# Mutating a minibinder against an EfeO-type cupredoxin-like domain

The surface this binder covered was built mostly from loops, with exposed hydrophobic side chains next to an acidic patch. It belongs to an EfeO-type cupredoxin-like domain-containing protein from Corynebacterium. All structures and binding effects here were predicted by computation, and none was measured.

Target sequence: MTGTESAGPRPGRTAAVLLGAAALVTGFTGCSPDQDGNRDGNQTRITVRNVAFAPEDVTVPAGTDVGWYYEDGGTFHDILIEELGVDAGFRREGDWHYTFDIPGTYRVTCSIHPTMTGTVTVT

Starting binder, 63 residues: SKKKELKKKLKLLKKKIFDKDAKNIEKYSDDDKIIKILKKFKKAMKDDEEIQKIIDKAIEVLQ

Computed backbone of the complex, before any changes:
């Protein structure tokens, strides 16, 4: 007959300590993907610079937190997404965030800079 | 001459809060859009009483 035992004892905590030391060896590659990117599918950065959105066009999954980070020397910009009724108001520094939950293609504009446009495509 | 008074107020605001890259807003927007923009700037500049008064006067001209 096959003598198959169901369960052995749980491994001790000392093995986890050794794995911690191995994680230290990856220091010069930068970061673990699951640590830095634990919610990266839900976070995207757009820079407000040179009277523009950089990147101008992004594609993100639904549920993504999109952040606009102001780096335009104190120039005022708003962020309008008319299809969603979203209006960040005028800012000249710091950051502003919006979470996109509904799939679609959304145009992003600034009301005082007519050529300052971009898109967020939500899948 | 409400239009002349508005241009004077907007020119003053342009020197104080708009950057050199902002276009003359009255050329690109109707009065309702200008009022909306001014109200948003009023909120953004709530700590500056001089700017608040200039904005209020510009809105008043448009209404």
């Amino acid at each position: 007959m096959t003598g198959t035992e169901s369960a052995g004892p749980r491994p001790g905590r000392t093995a986890a300590v050794l794995l911690g030391a191995a994680a230290l060896v990856t220091g010069f590659t930068g970061c673990s993907p699951d640590q830095d990117g634990n919610r990266d599918g839900n976070q995207t950065r757009i820079t407000v610079r040179n009277v523009a959105f950089a990147p101008e066009d992004v594609t993100v999954p639904a549920g993504t937190d999109v952040g606009w980070y102001y780096e335009d020397g104190g120039t005022f910009h708003d962020i309008l997404i008319e299809e969603l009724g979203v209006d960040a108001g005028f800012r000249r520094e710091g950051d502003w965030h919006y979470t996109f939950d509904i799939p679609g293609t959304y145009r992003v504009t600034c009301s005082i800079h007519p050529t300052m446009t971009g898109t967020v495509t939500v899948t | 001459s409400k239009k002349k008074e508005l241009k004077k107020k907007l020119k003053l605001l342009k020197k104080k809060i708009f950057d050199k890259d902002a276009k003359n807003i009255e050329k690109y927007s109707d009065d309702d859009k200008i009022i909306k923009i001014l109200k948003k700037f009023k909120k953004a500049m709530k700590d500056d009483e001089e700017i608040q008064k200039i904005i209020d006067k510009a809105i008043e001209v448009l209404q």

Each trial mutated the baseline, meaning the best binder so far, and was compared with it.

## Trial 1: tyrosine in place of Lys36 and of Lys40

Both lysines sat on the binder's third helix. Lys36 grazed the target's Asp87, while Lys40 lay against Phe90 and formed salt bridges with Asp78 and Asp87. Predicted binding strength was far lower than for the baseline, and the variant could not be placed reliably. Losing positive charge beside the aspartates was a plausible cause.

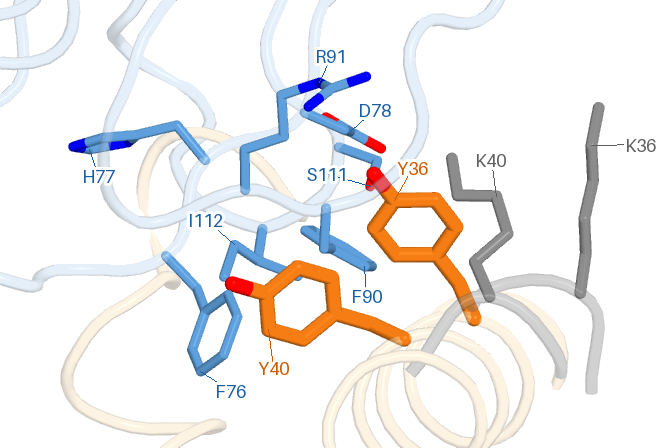
Tyrosines at 36 and 40 overlaid on the earlier pose near Asp78 and Phe90, with old side chains gray, new ones orange and target residues blue. Each close-up shows one of several predicted models, with close polar atoms joined by dashes; the text counts only contacts that most of the models share.

## Trial 2: leucine in place of Lys40 and of Phe41

Next to Lys40 and its salt bridges, Phe41 nestled against the target's Phe76, Phe90 and Ile112. The predicted effect on target engagement was a large reduction. No dependable pose emerged, perhaps because charge pairing and aromatic packing were removed together.

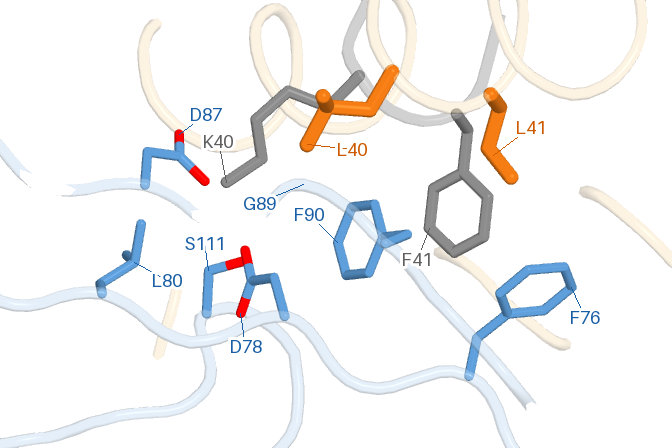
Leucines at 40 and 41 overlaid on the earlier pose, near the target's Phe76, Asp78, Asp87 and Phe90.

## Trial 3: histidine in place of Ile25, methionine in place of Ile37

Ile25, on the second helix, touched the target's Ile112. Ile37, on the third, met Phe90, Ser111 and Ile112. Modelled recognition of the target was much poorer in this variant, and its placement was uncertain. Either histidine's polarity or methionine's flexibility could have disturbed the hydrophobic fit.

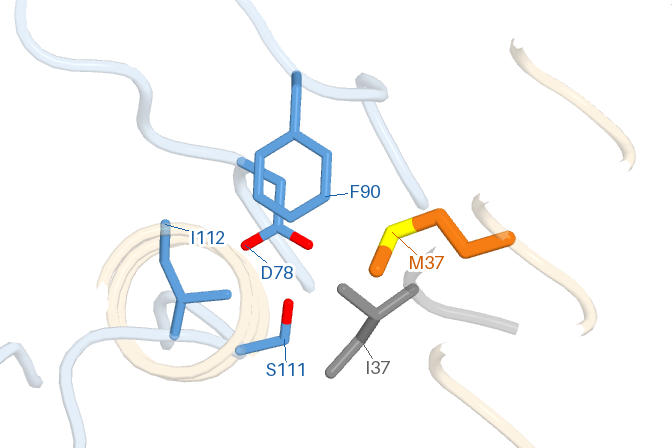
Methionine at 37 overlaid on the earlier pose, near the target's Phe90, Ser111 and Ile112.

## Trial 4: glycine in place of Asp19, asparagine in place of Lys40

Asp19, on the second helix, rested on the target's Thr75 and hydrogen-bonded to His113, while Lys40 paired with the aspartates. Carrying both mutations, the binder was predicted to interact more weakly than the baseline. Its pose was unresolved, but glycine has no side chain to hydrogen-bond with, and asparagine cannot form salt bridges.

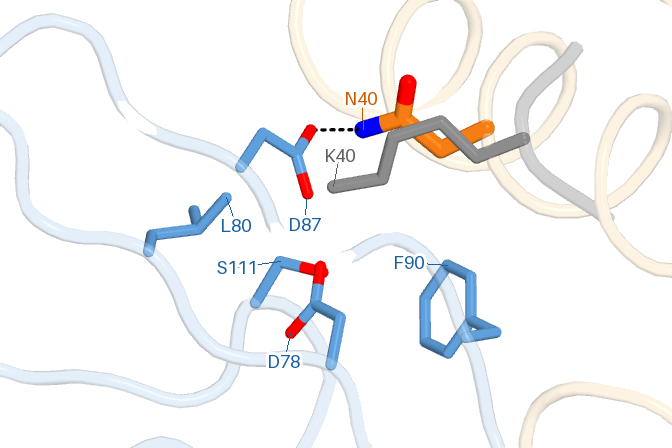
Asparagine at 40 with the target's Asp78, Asp87 and Phe90.

## Trial 5: tyrosine in place of Asp21

Asp21, on the second helix, leaned on the target's Val51. Tyrosine likely made the binder looser, according to the prediction. There was no trustworthy pose to inspect, though the ring may have been too bulky beside the target's loops.

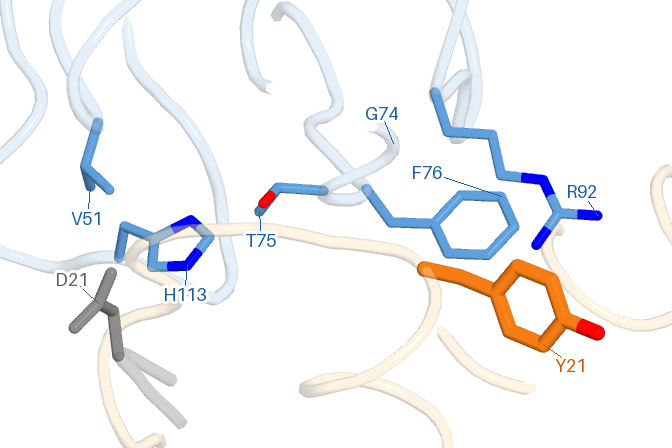
Tyrosine at 21 overlaid on the earlier pose, near the target's Val51, Thr75 and Phe76.

## Trial 6: tyrosine in place of Asp19 and of Lys40

Asp19 supplied the hydrogen bond to the target's His113, and Lys40 the salt bridges. Computed binding strength fell far below the baseline's, with no settled binding mode. Large neutral rings probably substituted poorly for these charged side chains, though their separate effects were unknown.

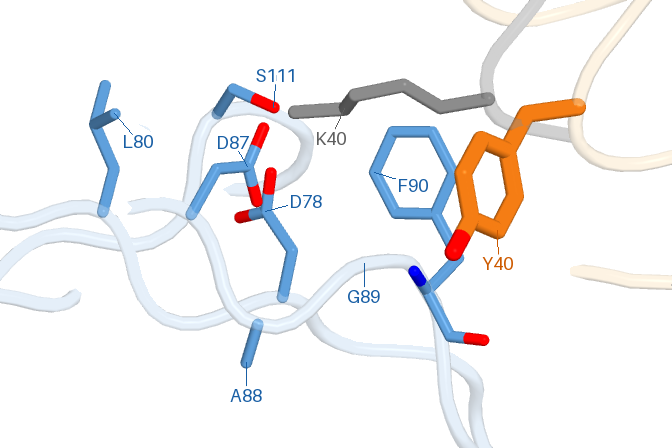
Tyrosine at 40 with the target's Asp78, Asp87 and Phe90.

## Trial 7: leucine in place of Phe41, phenylalanine in place of Ala44

Phe41 sat in the target's hydrophobic cluster, and Ala44, a helical turn along, brushed Phe76 and Phe90. Predicted engagement was greatly reduced, and the complex was poorly defined. Shifting the ring along the helix may have left a gap at 41 or crowded 44.

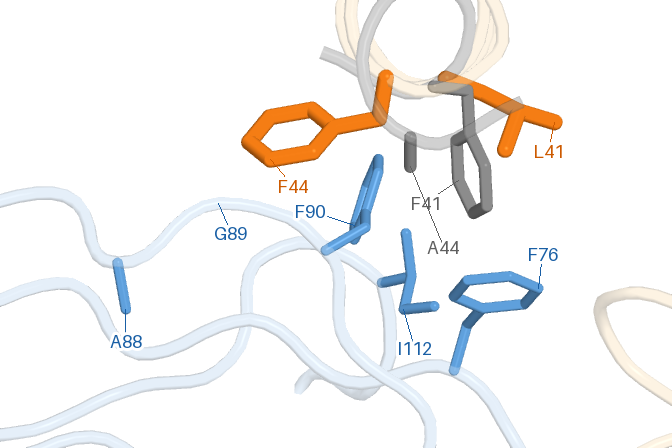
Leucine at 41 and phenylalanine at 44 with the target's Phe76, Phe90 and Ile112.

## Trial 8: valine in place of Asp19, asparagine in place of Ile37

Asp19 contacted the target's Thr75 and His113, and Ile37 covered Phe90, Ser111 and Ile112. Recognition was predicted to be far poorer than the baseline's, without a reliable pose. Valine could not keep the hydrogen bond, and asparagine presumably suited the greasy patch badly.

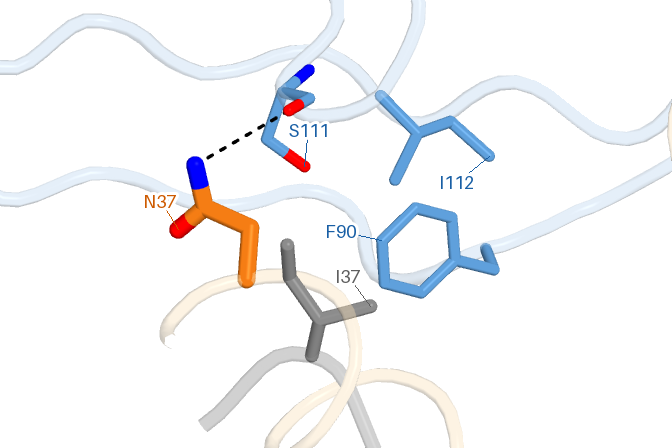
Asparagine at 37 with the target's Phe90, Ser111 and Ile112.

## Trial 9: tyrosine in place of Ala22, leucine in place of Lys33

Ala22, on the second helix, only skimmed the target's Ile112 and His113. Lys33, on the third, had no persistent contact. With these mutations the modelled interaction was weaker, and the binder's position was uncertain. Crowding at 22 was one possibility, but the leucine could also have contributed.

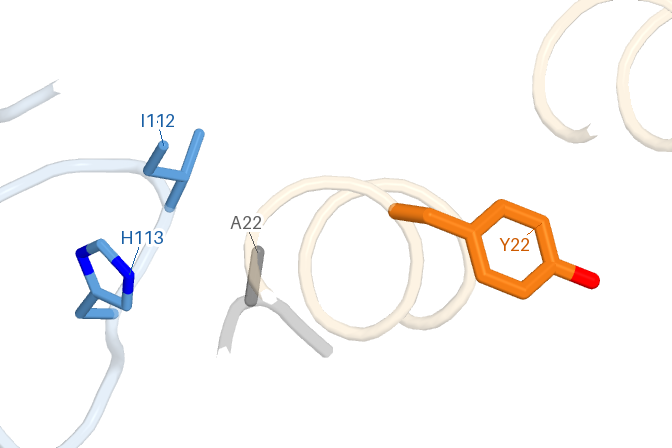
Tyrosine at 22 overlaid on the earlier pose, beside the target's Ile112 and His113.

## Trial 10: leucine in place of Lys40

This time Lys40, the partner of the target's Asp78 and Asp87, changed alone. Leucine was predicted to make a much looser binder, with no credible pose. Hydrophobic contact with Phe90 apparently could not make up for the salt bridges.

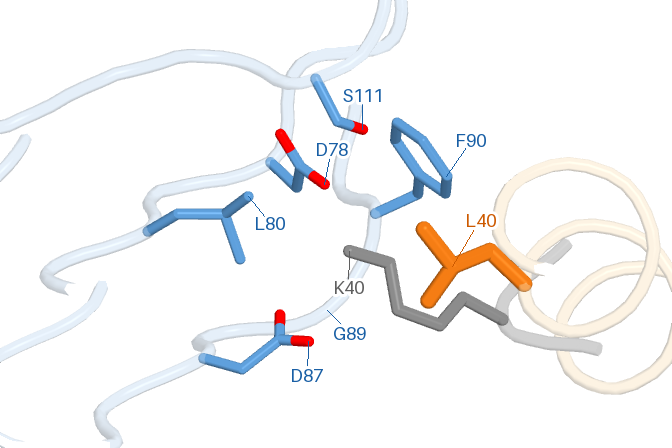
Leucine at 40 overlaid on the earlier pose, near the target's Asp78, Asp87 and Phe90.

## Trial 11: phenylalanine in place of Ile25, arginine in place of Lys40

Ile25 rested against the target's Ile112, and Lys40 reached both aspartates. Predicted binding strength was far below the baseline's, and the pose was indeterminate. Arginine kept the charge, so its broader tip, the ring at 25, or both may have fitted badly.

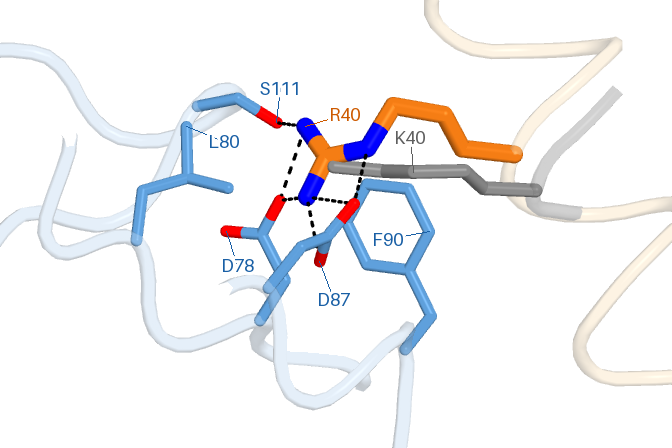
Arginine at 40 with the target's Asp78, Asp87 and Phe90.

## Trial 12: glutamate in place of Ala22

Ala22 made only glancing contact with the target's Ile112 and His113. Computed engagement dropped sharply, leaving no well-defined complex. Taken with the tyrosine variant, this suggested a tight space, where burying a charge would be especially costly.

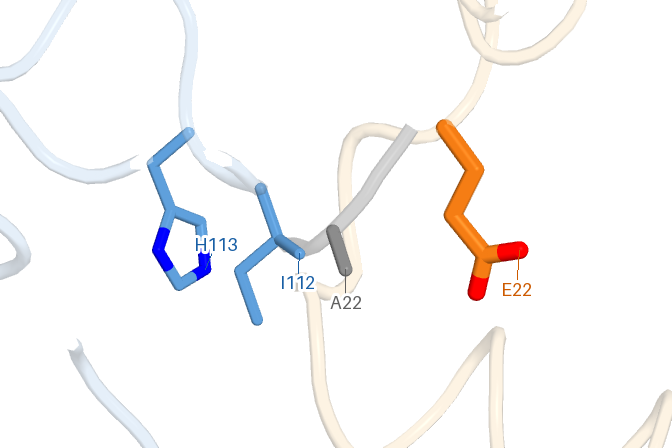
Glutamate at 22 overlaid on the earlier pose, beside the target's Ile112 and His113.

## Trial 13: valine in place of Phe41

Phe41 spanned the target's Phe76, Phe90 and Ile112. With valine, predicted recognition was far poorer and the binder could not be positioned with confidence. As in the leucine variants, a smaller aliphatic side chain probably failed to fill the ring's space.

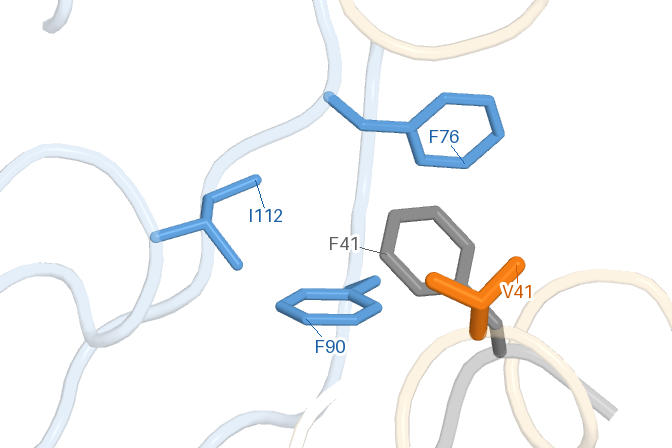
Valine at 41 with the target's Phe76, Phe90 and Ile112.

## Trial 14: proline in place of Phe18, asparagine in place of Asp21

Phe18, in the loop before the second helix, had no lasting target contact, and Asp21 touched the target's Val51. Carrying both mutations, the binder formed a far stronger predicted interaction and became the baseline.

Pro18 settled against the target's Thr75 and Phe76, while Asn21 contacted Phe76 and hydrogen-bonded to its backbone. The binder's Lys20 now met Val51 and Thr75 and formed a salt bridge with Asp72, whereas Asp19 lost its contacts with Thr75 and His113. Proline may have stiffened the loop, and asparagine, compact unlike tyrosine, offered a hydrogen-bond donor that aspartate lacked. Neither was tested alone, so the gain belonged to the pair.

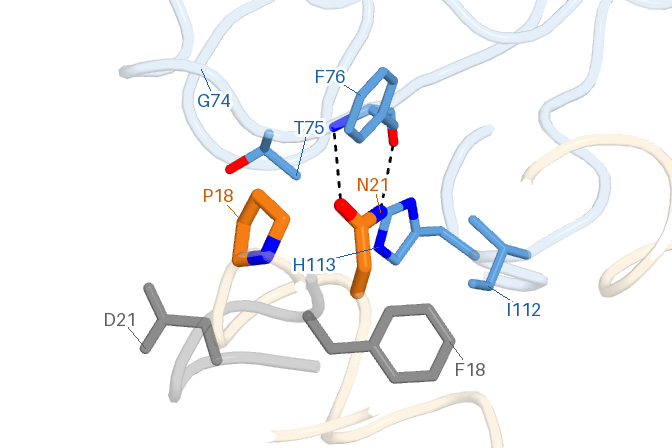
Proline at 18 and asparagine at 21 near the target's Thr75, Phe76 and His113, with the old binder overlaid on the new pose.

## Trial 15: methionine in place of Tyr28

In the new baseline, the binder's loop residue Tyr28 touched the target's Ile112 and Pro114 and hydrogen-bonded to the Ile112 backbone. Predicted binding strength was higher with methionine, which was carried forward.

Met28 kept only the packing against Ile112. The binder's Ile25 regained contact with that residue, while Lys20 left Thr75. A slimmer, flexible side chain may have let the binder close around Ile112, outweighing the lost hydrogen bond.

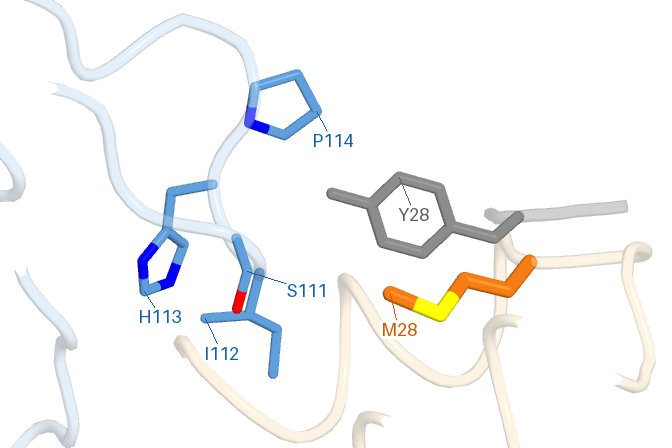
Methionine at 28 with the target's Ile112, His113 and Pro114.

## Trial 16: threonine in place of Pro18

Pro18 lay against the target's Thr75 and Phe76. Predicted engagement with threonine was comparable to the baseline's, so proline stayed.

Thr18 touched Thr75 and hydrogen-bonded to it, the binder's Ile17 took over the Phe76 contact, and the Lys16 backbone hydrogen-bonded to the target's Arg92. Meanwhile Ile25 lost the target's Ile112, and Ile37 lost Ser111. These changes seemingly cancelled, suggesting that proline's rigidity was not essential.

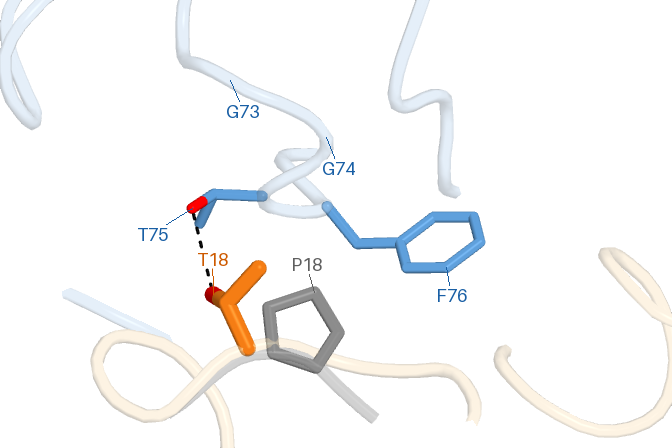
Threonine at 18 with the target's Gly74, Thr75 and Phe76.

## Trial 17: glutamine in place of Lys33, glutamate in place of Lys40

Lys33 now lightly touched the target's Ser111, and Lys40 still bridged Asp78 and Asp87. Modelled recognition was far poorer, with no convincing pose. Repulsion between Glu40 and the aspartates seemed the likeliest cause, although the glutamine was not tested separately.

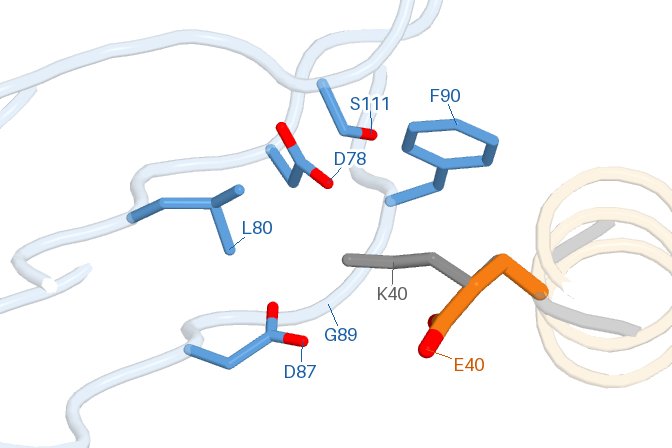
Glutamate at 40 overlaid on the earlier pose, near the target's Asp78, Asp87 and Phe90.

## The resulting design

The best design came from trial 15 and carried Pro18, Asn21 and Met28. Its interface was modelled with confidence, and its predicted binding was far stronger than the starting binder's.

Final sequence: SKKKELKKKLKLLKKKIPDKNAKNIEKMSDDDKIIKILKKFKKAMKDDEEIQKIIDKAIEVLQ

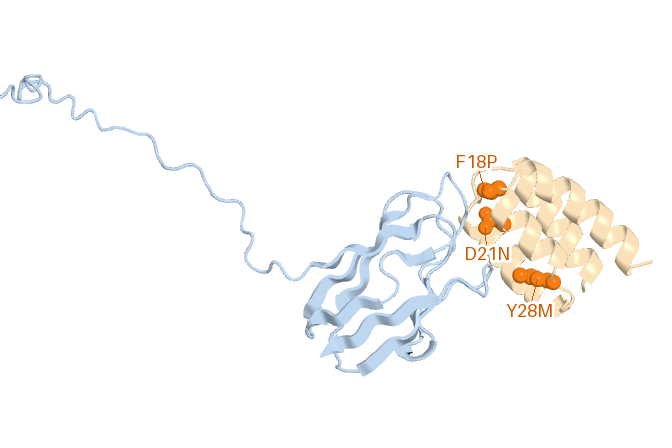
The whole final complex, with the target pale blue, the binder pale orange and the side chains changed from the start as orange spheres.

## What this target wants from a binder

The predictions favored hydrophobic cover for the target's Phe76, Phe90 and Ile112. The binder's Phe41 reached all three, supported by Ile25, Met28, Ile37, Ala44 and Met45. Beside that patch they favored lysine at 40, paired with the target's Asp78 and Asp87.

Along the target's loops, the favored design used Asn21 and Asn24 to hydrogen-bond to the backbones of Phe76 and Ile112, respectively, and Lys20 to pair with Asp72. Proline and threonine served about equally at binder position 18, and methionine did better than tyrosine at 28.

Single mutations argued against leucine at 40, valine at 41, tyrosine at 21 and glutamate at 22, where a small side chain seemed safest. Every other replacement of Lys40 also lowered predicted binding, as did those of Ile25, Ile37 and Ala44, but each came with a second mutation, making those warnings less certain.